Designing a minibinder against Agrobacterium MsrB

The target is the peptide-methionine (R)-S-oxide reductase MsrB from Agrobacterium: MTTRRKLLLGISGFVSAGIVLRSTSPAIAAADRLKLSEEAWRQRLDPDVFDVMRNKATESPGSSALLSEVGNGVFACAACDAPLFPSHRKFDAGSGWPTFLAAVPGAVTEASIGSQREVSCSRCDGHLGYVFSDGPKPAGLRYCINGIAMRFSAGVRMSSEV

The starting design is an 81-residue minibinder: QAEIVEEFEDLLLRQRERLGELKKEPGHKKLTPERRKEIQIINLEGYDAIEAYERDPSEEAARVLAEARERAEEALRELNQ

Predicted structure:
Amino acid sequence: MTTRRKLLLGISGFVSAGIVLRSTSPAIAAADRLKLSEEAWRQRLDPDVFDVMRNKATESPGSSALLSEVGNGVFACAACDAPLFPSHRKFDAGSGWPTFLAAVPGAVTEASIGSQREVSCSRCDGHLGYVFSDGPKPAGLRYCINGIAMRFSAGVRMSSEV
Amino acid sequence: QAEIVEEFEDLLLRQRERLGELKKEPGHKKLTPERRKEIQIINLEGYDAIEAYERDPSEEAARVLAEARERAEEALRELNQ
């Protein structure tokens, strides 16, 4: 009686498939940068979206339908679809612009411009709005974002990291 | 464990939905702008407690989660009066 059950052959053929890196963090999305020419962005984006996201215009207060959005999901970049703000961090500040107390980790970059802090999409560098330090605890932050720079995607809650 | 978090998430969503509905109802006398902000803070603290528990489901995180849930339940009952 010669051989051992032959189970070896069926099992050893799949060993390499077990080395799947579990890179599930949204923060890794920053390595997936999207850089286009200004002309490519102009062709890709509606003129009003382009004016906000590439020319740093600000939409009129009260103009966004996203002000009344209360459902579960994520607010994604209108230009590149990167997730930006989780719905459970949305806050009705009464300011006339969609407001959030936290972003998806790694989703936005901030730059000081005088006394203001500009907020941009980490993936495509599109202008989103501004962040202020007068928000409620725990973060103390208030992200004031142009609704036209975002799209809402209904879904399960995205994790945020403290 | 996951069921406790899911139930609390559903409560917190209902709280946000109810706040949105009441904003459209003129004459809701108990919901001043100040009280509305306070209830939004209770909602946000609920999500903070959920996320802390998901990171480390210790006995302390479980107590904080339960306390945040009690505050959110009381706030939702207030919104439904």

Two binder helices meet the target. Helix 1 reaches target V70, G71, N72, D92 and R157, while helix 2 lies along target H88, R89, F91, D92, L101, P136, R157 and S160. Every structure and binding outcome here is predicted, and none is measured. Each trial mutates the current lead, the best design so far, and is judged against it.

Problem 1. What does Q40D, in helix 2, do to the starting design?

Solution. It is predicted to bind much worse. Binder Q40 packs against target F91 and D92 and hydrogen-bonds to the D92 backbone. Aspartate keeps the bond but loses the packing and sets a negative charge beside D92, so repulsion is a likely cause.

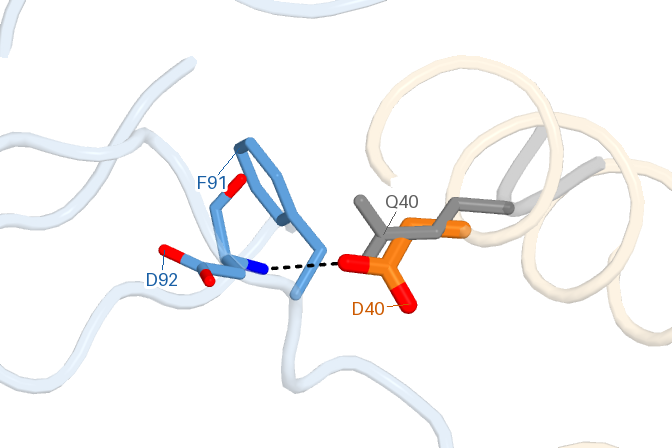
Q40D beside target F91 and D92, with the old side chain gray, the new one orange and target residues blue. In every panel, a dashed line is a polar contact in that particular model; the discussion ignores those that don't recur across predictions.

Problem 2. How do L13D and G20L in helix 1 fare with L44F in helix 2?

Solution. Predicted binding is greatly reduced. Binder L13 originally rests on target G71 and N72, L44 rests on target R89, F91 and L101, and G20 has no steady partner. The variant has no reliable pose, so we cannot tell which mutation is responsible.

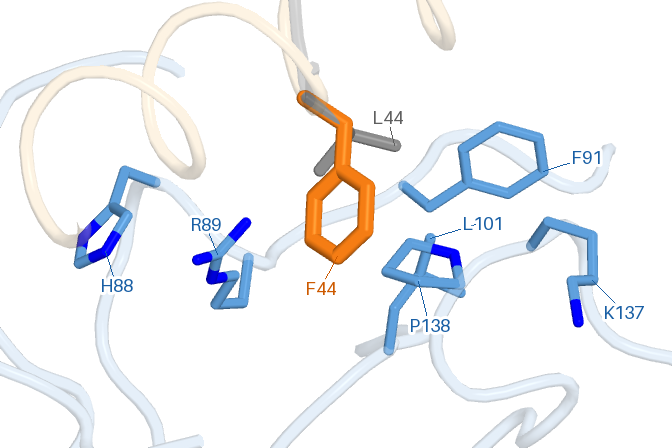
L44F, overlaid on the earlier pose, near target R89, F91 and L101.

Problem 3. What follows from D48G, in helix 2?

Solution. The mutation is computed to be strongly unfavorable, and the binder cannot be placed with confidence. Glycine removes the salt bridge from binder D48 to target R89 and tends to destabilize helices. Either effect could contribute.

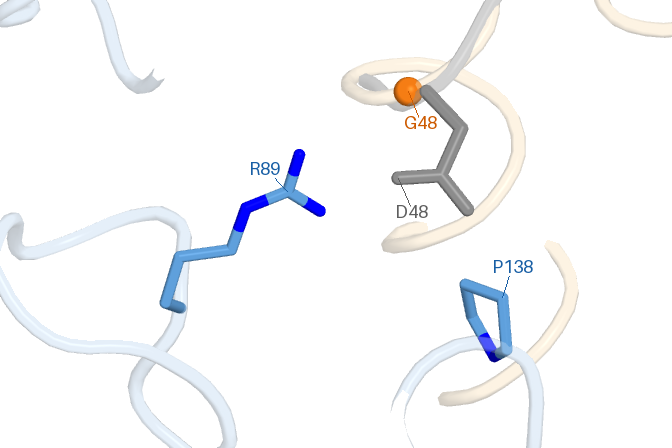
D48G, overlaid on the earlier pose, near target R89 and P138.

Problem 4. What happens with L44Y, Y47H and I50W, all in helix 2?

Solution. This variant is a far poorer predicted binder. The pose shifts: binder Y44 keeps target R89 and L101 but loses F91, and H47 keeps target H88 but loses R157. W50 finds no steady partner where isoleucine grazed R157, and binder E54 loses its salt bridge to that arginine. The thinner interface may explain the decline.

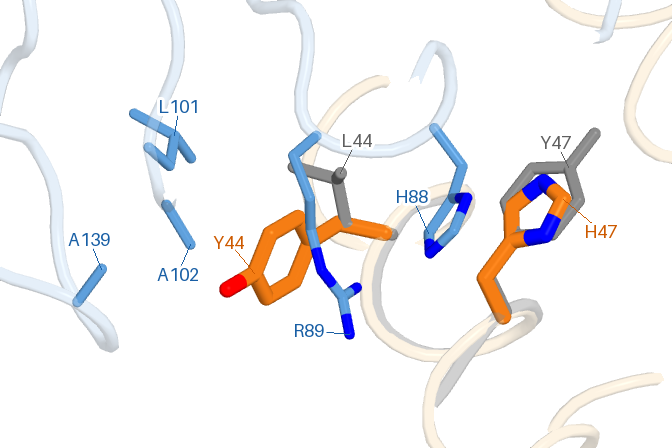
L44Y and Y47H near target H88, R89 and L101, with the old binder overlaid on the new pose.

Problem 5. What about G20L in helix 1 with I41E and Y47W in helix 2?

Solution. Predicted binding is improved, and all three carry forward into the current lead. In a shifted pose, binder L20 packs against target S68 and V70, where glycine had no side chain to offer. W47 retains the tyrosine's partners, target H88 and R157, while E41 only brushes target P136, against which isoleucine packed. The added nonpolar contact at 20 plausibly helps, though no mutation is isolated.

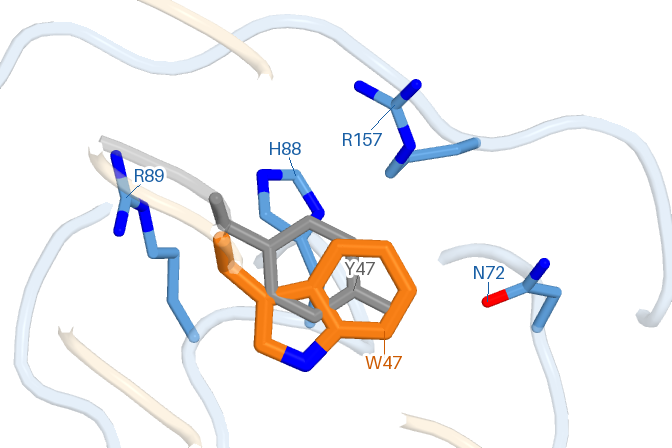
Y47W near target H88, R89 and R157.

Problem 6. How does the current lead respond to L13D alone?

Solution. It becomes much less likely to bind, by the model. Binder L13 packs on target G71 and N72, and with aspartate no dependable pose emerges. In this setting, trading nonpolar packing for a charge appears costly.

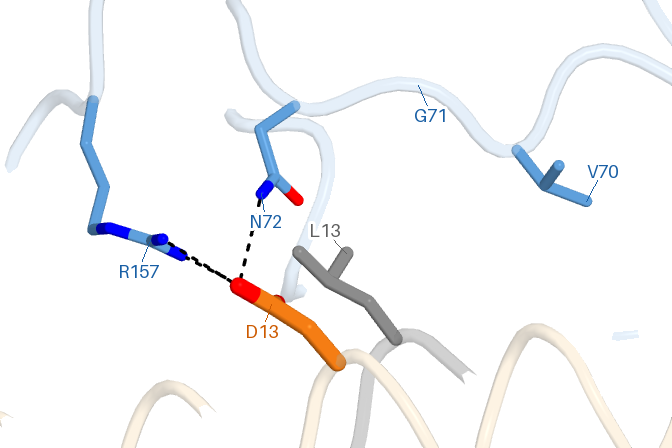
L13D near target G71, N72 and R157.

Problem 7. Does V5I, early in helix 1, make a difference?

Solution. Predicted binding is essentially unchanged, so the current lead stays. Binder V5 only grazes target R157 and isoleucine makes no lasting contact, consistent with a position at the margin of the site.

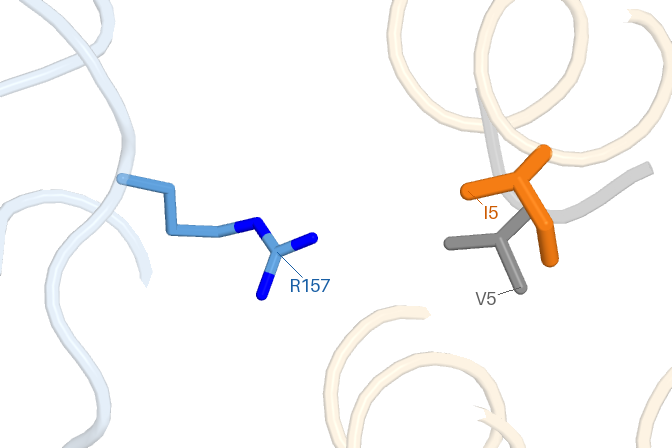
V5I near target R157.

Problem 8. What comes of R16K in helix 1 with L44V and E51S in helix 2?

Solution. The variant is predicted to bind far worse. In the current lead, binder R16 hydrogen-bonds to the target backbone at V70 and S87, L44 packs on target F91, L101 and P136, and E51 pairs with target R89 and bonds to H88 and S160. Each replacement is shorter and may fall short of these partners, but the pose is too uncertain to say.

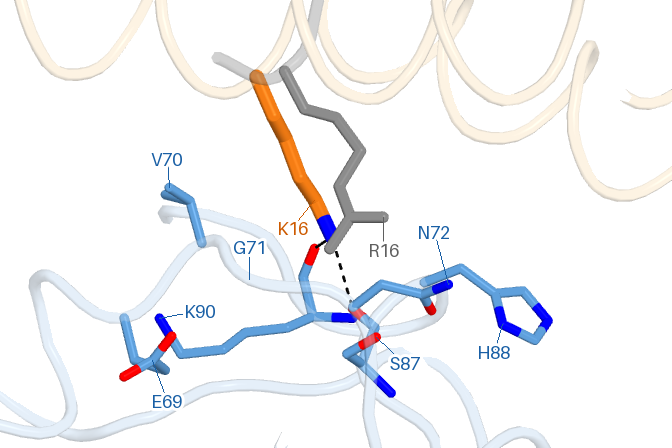
R16K near target V70, N72 and S87.

Problem 9. And R16K with K24E in helix 1 and D48R in helix 2?

Solution. The combination is computed to be unfavorable. Binder K16 keeps the backbone bond to target S87 but loses the one to V70, perhaps because lysine lacks arginine's broad bonding head. R48 gives up the salt bridge to target R89 and packs on P138 instead. Position 24 merely loses a faint touch on target S68, so the other two mutations are likelier causes.

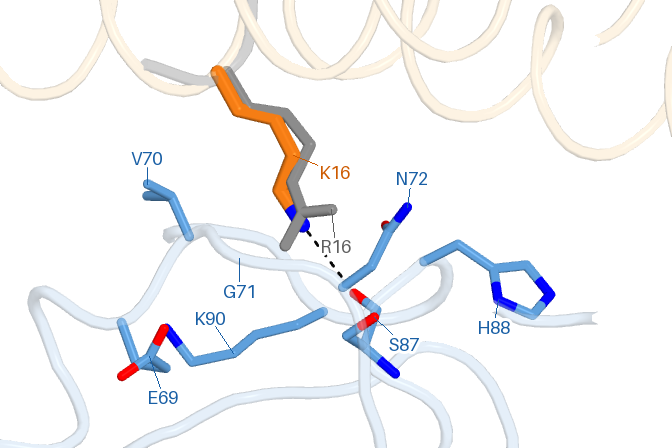
R16K near target V70, S87 and H88.

Problem 10. How do E9L in helix 1 and Q40R and R55N in helix 2 perform?

Solution. Predicted binding is sharply reduced, with no trustworthy pose. The mutations remove binder E9, which forms a salt bridge with target R157, and Q40, which packs and bonds at target D92. Binder R55 has no steady partner. Arginine at 40 might seem to suit D92, but this combination cannot test that idea.

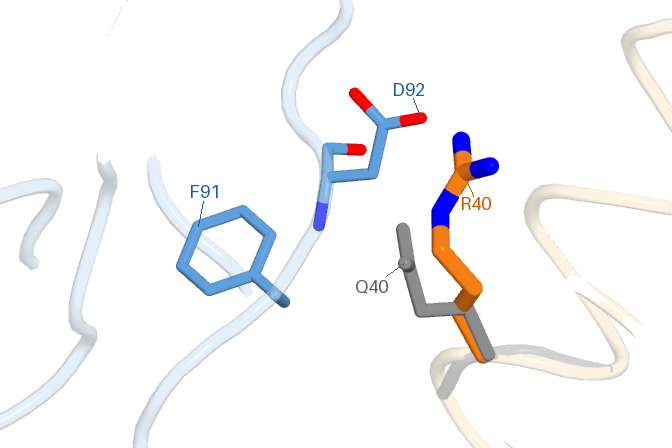
Q40R, overlaid on the earlier pose, near target F91 and D92.

Problem 11. What is the effect of L20V in helix 1 with Q40M and D48G in helix 2?

Solution. The result is a much poorer predicted binder. It adopts a different pose, in which binder V20 only skims target V70 and N72, replacing leucine's packing on S68 and V70. M40 loses hold of target D92, and G48 cannot pair with target R89. D48G was damaging alone earlier and probably contributes here.

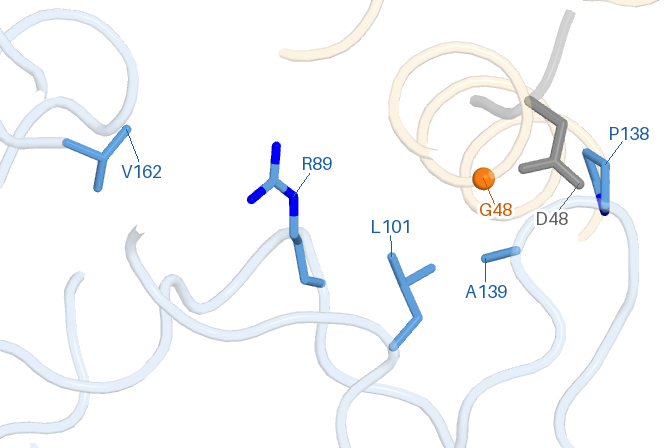
D48G near target R89, L101 and P138.

Problem 12. What if L13D and E17A in helix 1 accompany L44F in helix 2?

Solution. This design is predicted to bind better and becomes the current lead, with all three mutations. The pose shifts, and binder D13 exchanges leucine's packing on target G71 for a hydrogen bond to N72 and a salt bridge to R157. F44 keeps target F91, L101 and P136 and adds packing and a backbone hydrogen bond with R89. Binder R16 gains bonds to target G71 and N72, while A17 barely reaches target V70, where glutamate packed.

L13D alone was strongly unfavorable on the same lead, so its effect depends on its companions. Perhaps E17A removes a like charge one helical turn away, or the phenyl ring settles a pose that suits aspartate. The trials do not separate these possibilities.

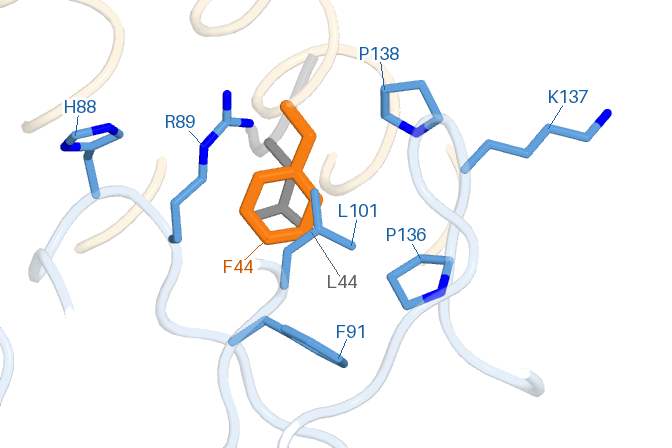
L44F among target R89, F91, L101 and P136.

Problem 13. Where do E9Q, D10N and L20K, all in helix 1, take us?

Solution. Together they are computed to be highly unfavorable. Neutral Q9 loses the binder's E9 salt bridge to target R157. Binder L20 now packs on target V70, F91 and D92, whereas lysine retains only V70, suggesting that a charged tip suits this partly nonpolar patch poorly. Position 10 has no steady contact either way.

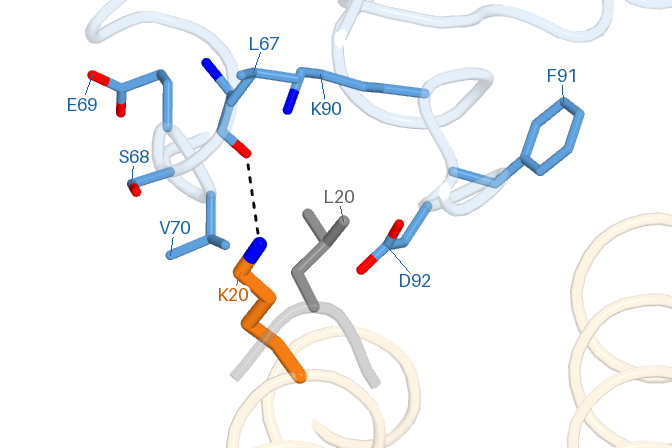
L20K near target V70, F91 and D92.

Problem 14. How does R16E in helix 1 fare with E41D and E51G in helix 2?

Solution. The variant is far less likely to bind, by the model, and has no convincing pose. Glutamate cannot donate the hydrogen bonds that binder R16 makes to the target backbone at V70, G71 and S87. Binder E41, now against target P136 and K137, is shortened, and E51's salt bridge to target R89 is removed. Any of these could matter.

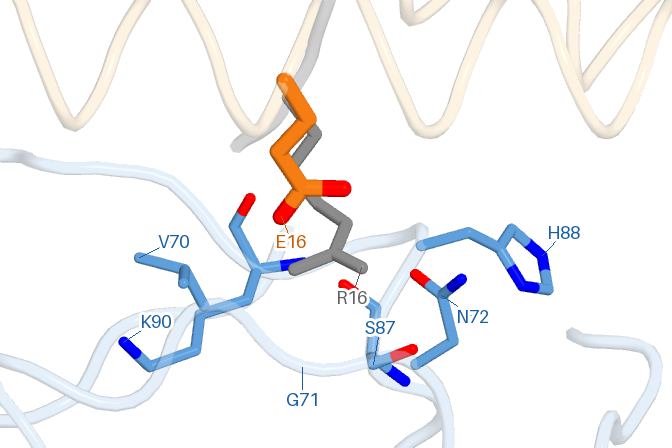
R16E, overlaid on the earlier pose, near target V70, G71 and S87.

Problem 15. What does F44W, in helix 2, do alone?

Solution. It is predicted to bind much worse. Binder W44 still packs on target F91, L101 and P136 but loses phenylalanine's contacts with R89. The pose shifts, separating binder R16 from target G71, L20 from target D92, and Q40 from target F91. The larger ring seems to displace the rest of the interface.

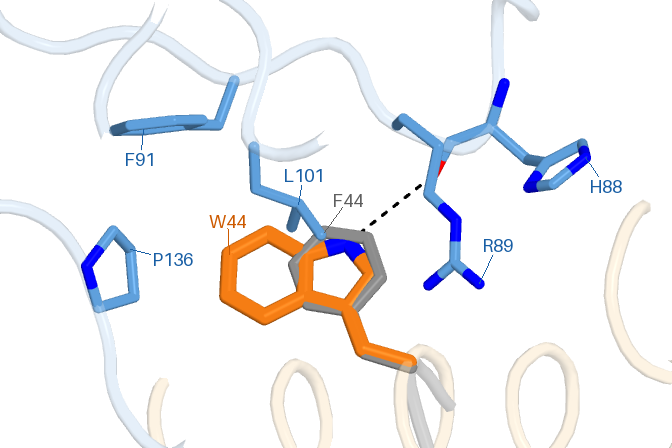
F44W near target R89, F91 and L101, with the old binder overlaid on the new pose.

Problem 16. What results from E9L and K23S in helix 1 with N43Y in helix 2?

Solution. Predicted binding is heavily reduced. Binder L9 packs on target R157 without the salt bridge, and S23 still touches target D92 but loses lysine's bond to the L67 backbone. Y43 packs and bonds at target H88, which asparagine only grazed, yet binder R16 loses its bonds to target G71 and S87. The losses apparently outweigh the new contact.

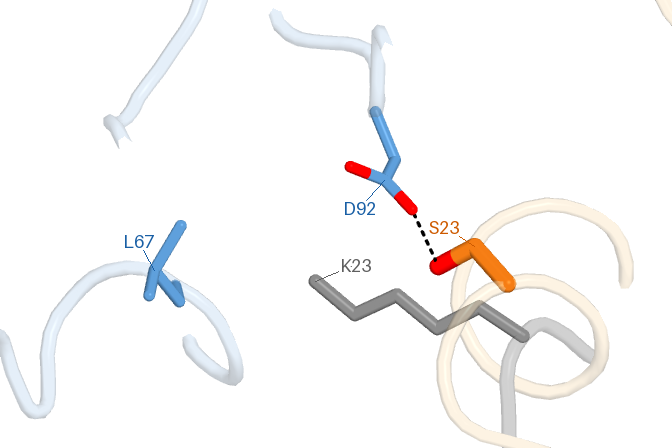
K23S near target L67 and D92.

Problem 17. What does E9L do by itself?

Solution. It gives a poorer predicted binder, though the drop is smaller than with K23S and N43Y added. Binder L9 barely reaches target R157, and both position 9 and binder D13 lose their salt bridges to it. Binder E54 gains one, apparently without compensating. Glutamate at 9 may help position the arginine for D13.

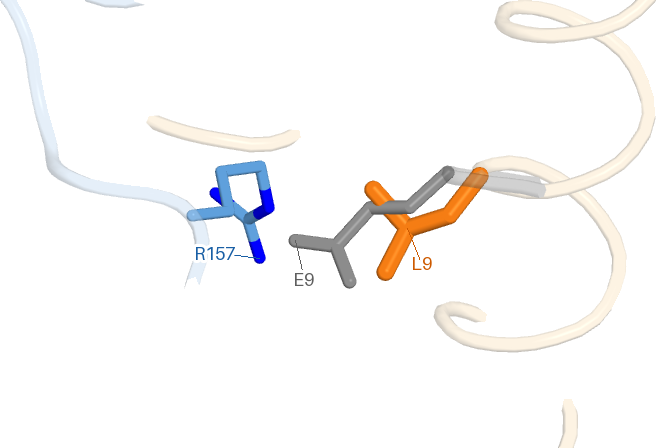
E9L near target R157.

Problem 18. How does K23R, in helix 1, fare?

Solution. The mutation is computed to be favorable and joins the current lead. Binder R23 retains lysine's bond to the target L67 backbone and its packing on D92, while adding packing on L67 and a hydrogen bond to S68. Arginine's longer reach and wider head probably allow this.

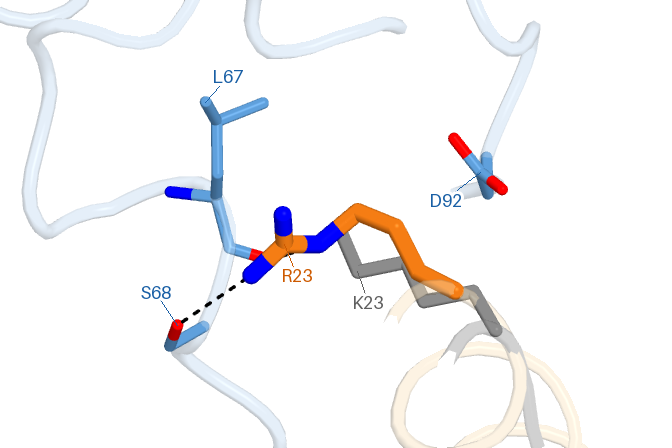
K23R near target L67, S68 and D92.

The best design overall carries L13D, E17A, G20L, K23R, I41E, L44F and Y47W. It has a confidently modelled interface and is predicted to bind far better than the start: QAEIVEEFEDLLDRQRARLLELRKEPGHKKLTPERRKEIQEINFEGWDAIEAYERDPSEEAARVLAEARERAEEALRELNQ

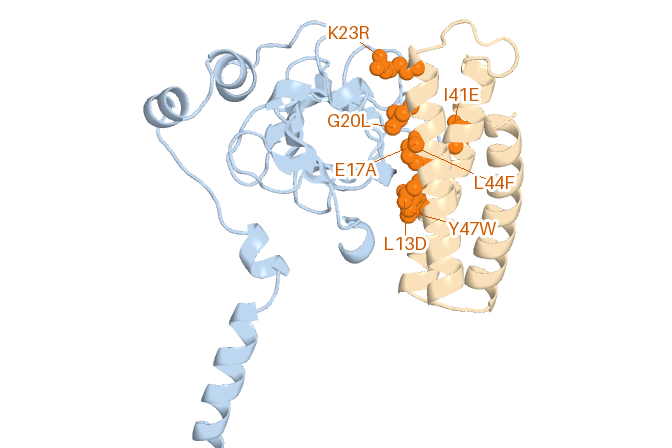
The final complex, with the target pale blue, the binder pale orange and side chains that differ from the start as orange spheres.

What does this target want from a binder? On helix 1, the predictions favor arginine at 16, bonding to the target backbone at V70, G71 and S87, and arginine at 23, reaching target L67 and S68. Between them, leucine at 20 covers target V70, K90, F91 and D92. Aspartate at 13 suits target N72 and R157, but is favored only in the design that brings in A17 and F44 together. Glutamate is preferred over leucine at 9, although it is not among the final model's firm contacts.

On helix 2, the predictions favor phenylalanine at 44 against target R89, F91, L101 and P136, with acidic D48 and E51 paired to R89 and neutral Q40 beside F91. Binder W47 lies on target H88 and R157, and E41 on target P136 and K137, though neither is tested alone.

The clearest things to avoid, by the model, are aspartate at 40 next to target D92, glycine at 48, tryptophan at 44, and aspartate at 13 without supporting changes. Every variant that replaces binder R16, L20 or E51 is also predicted to bind worse, although each carries other mutations.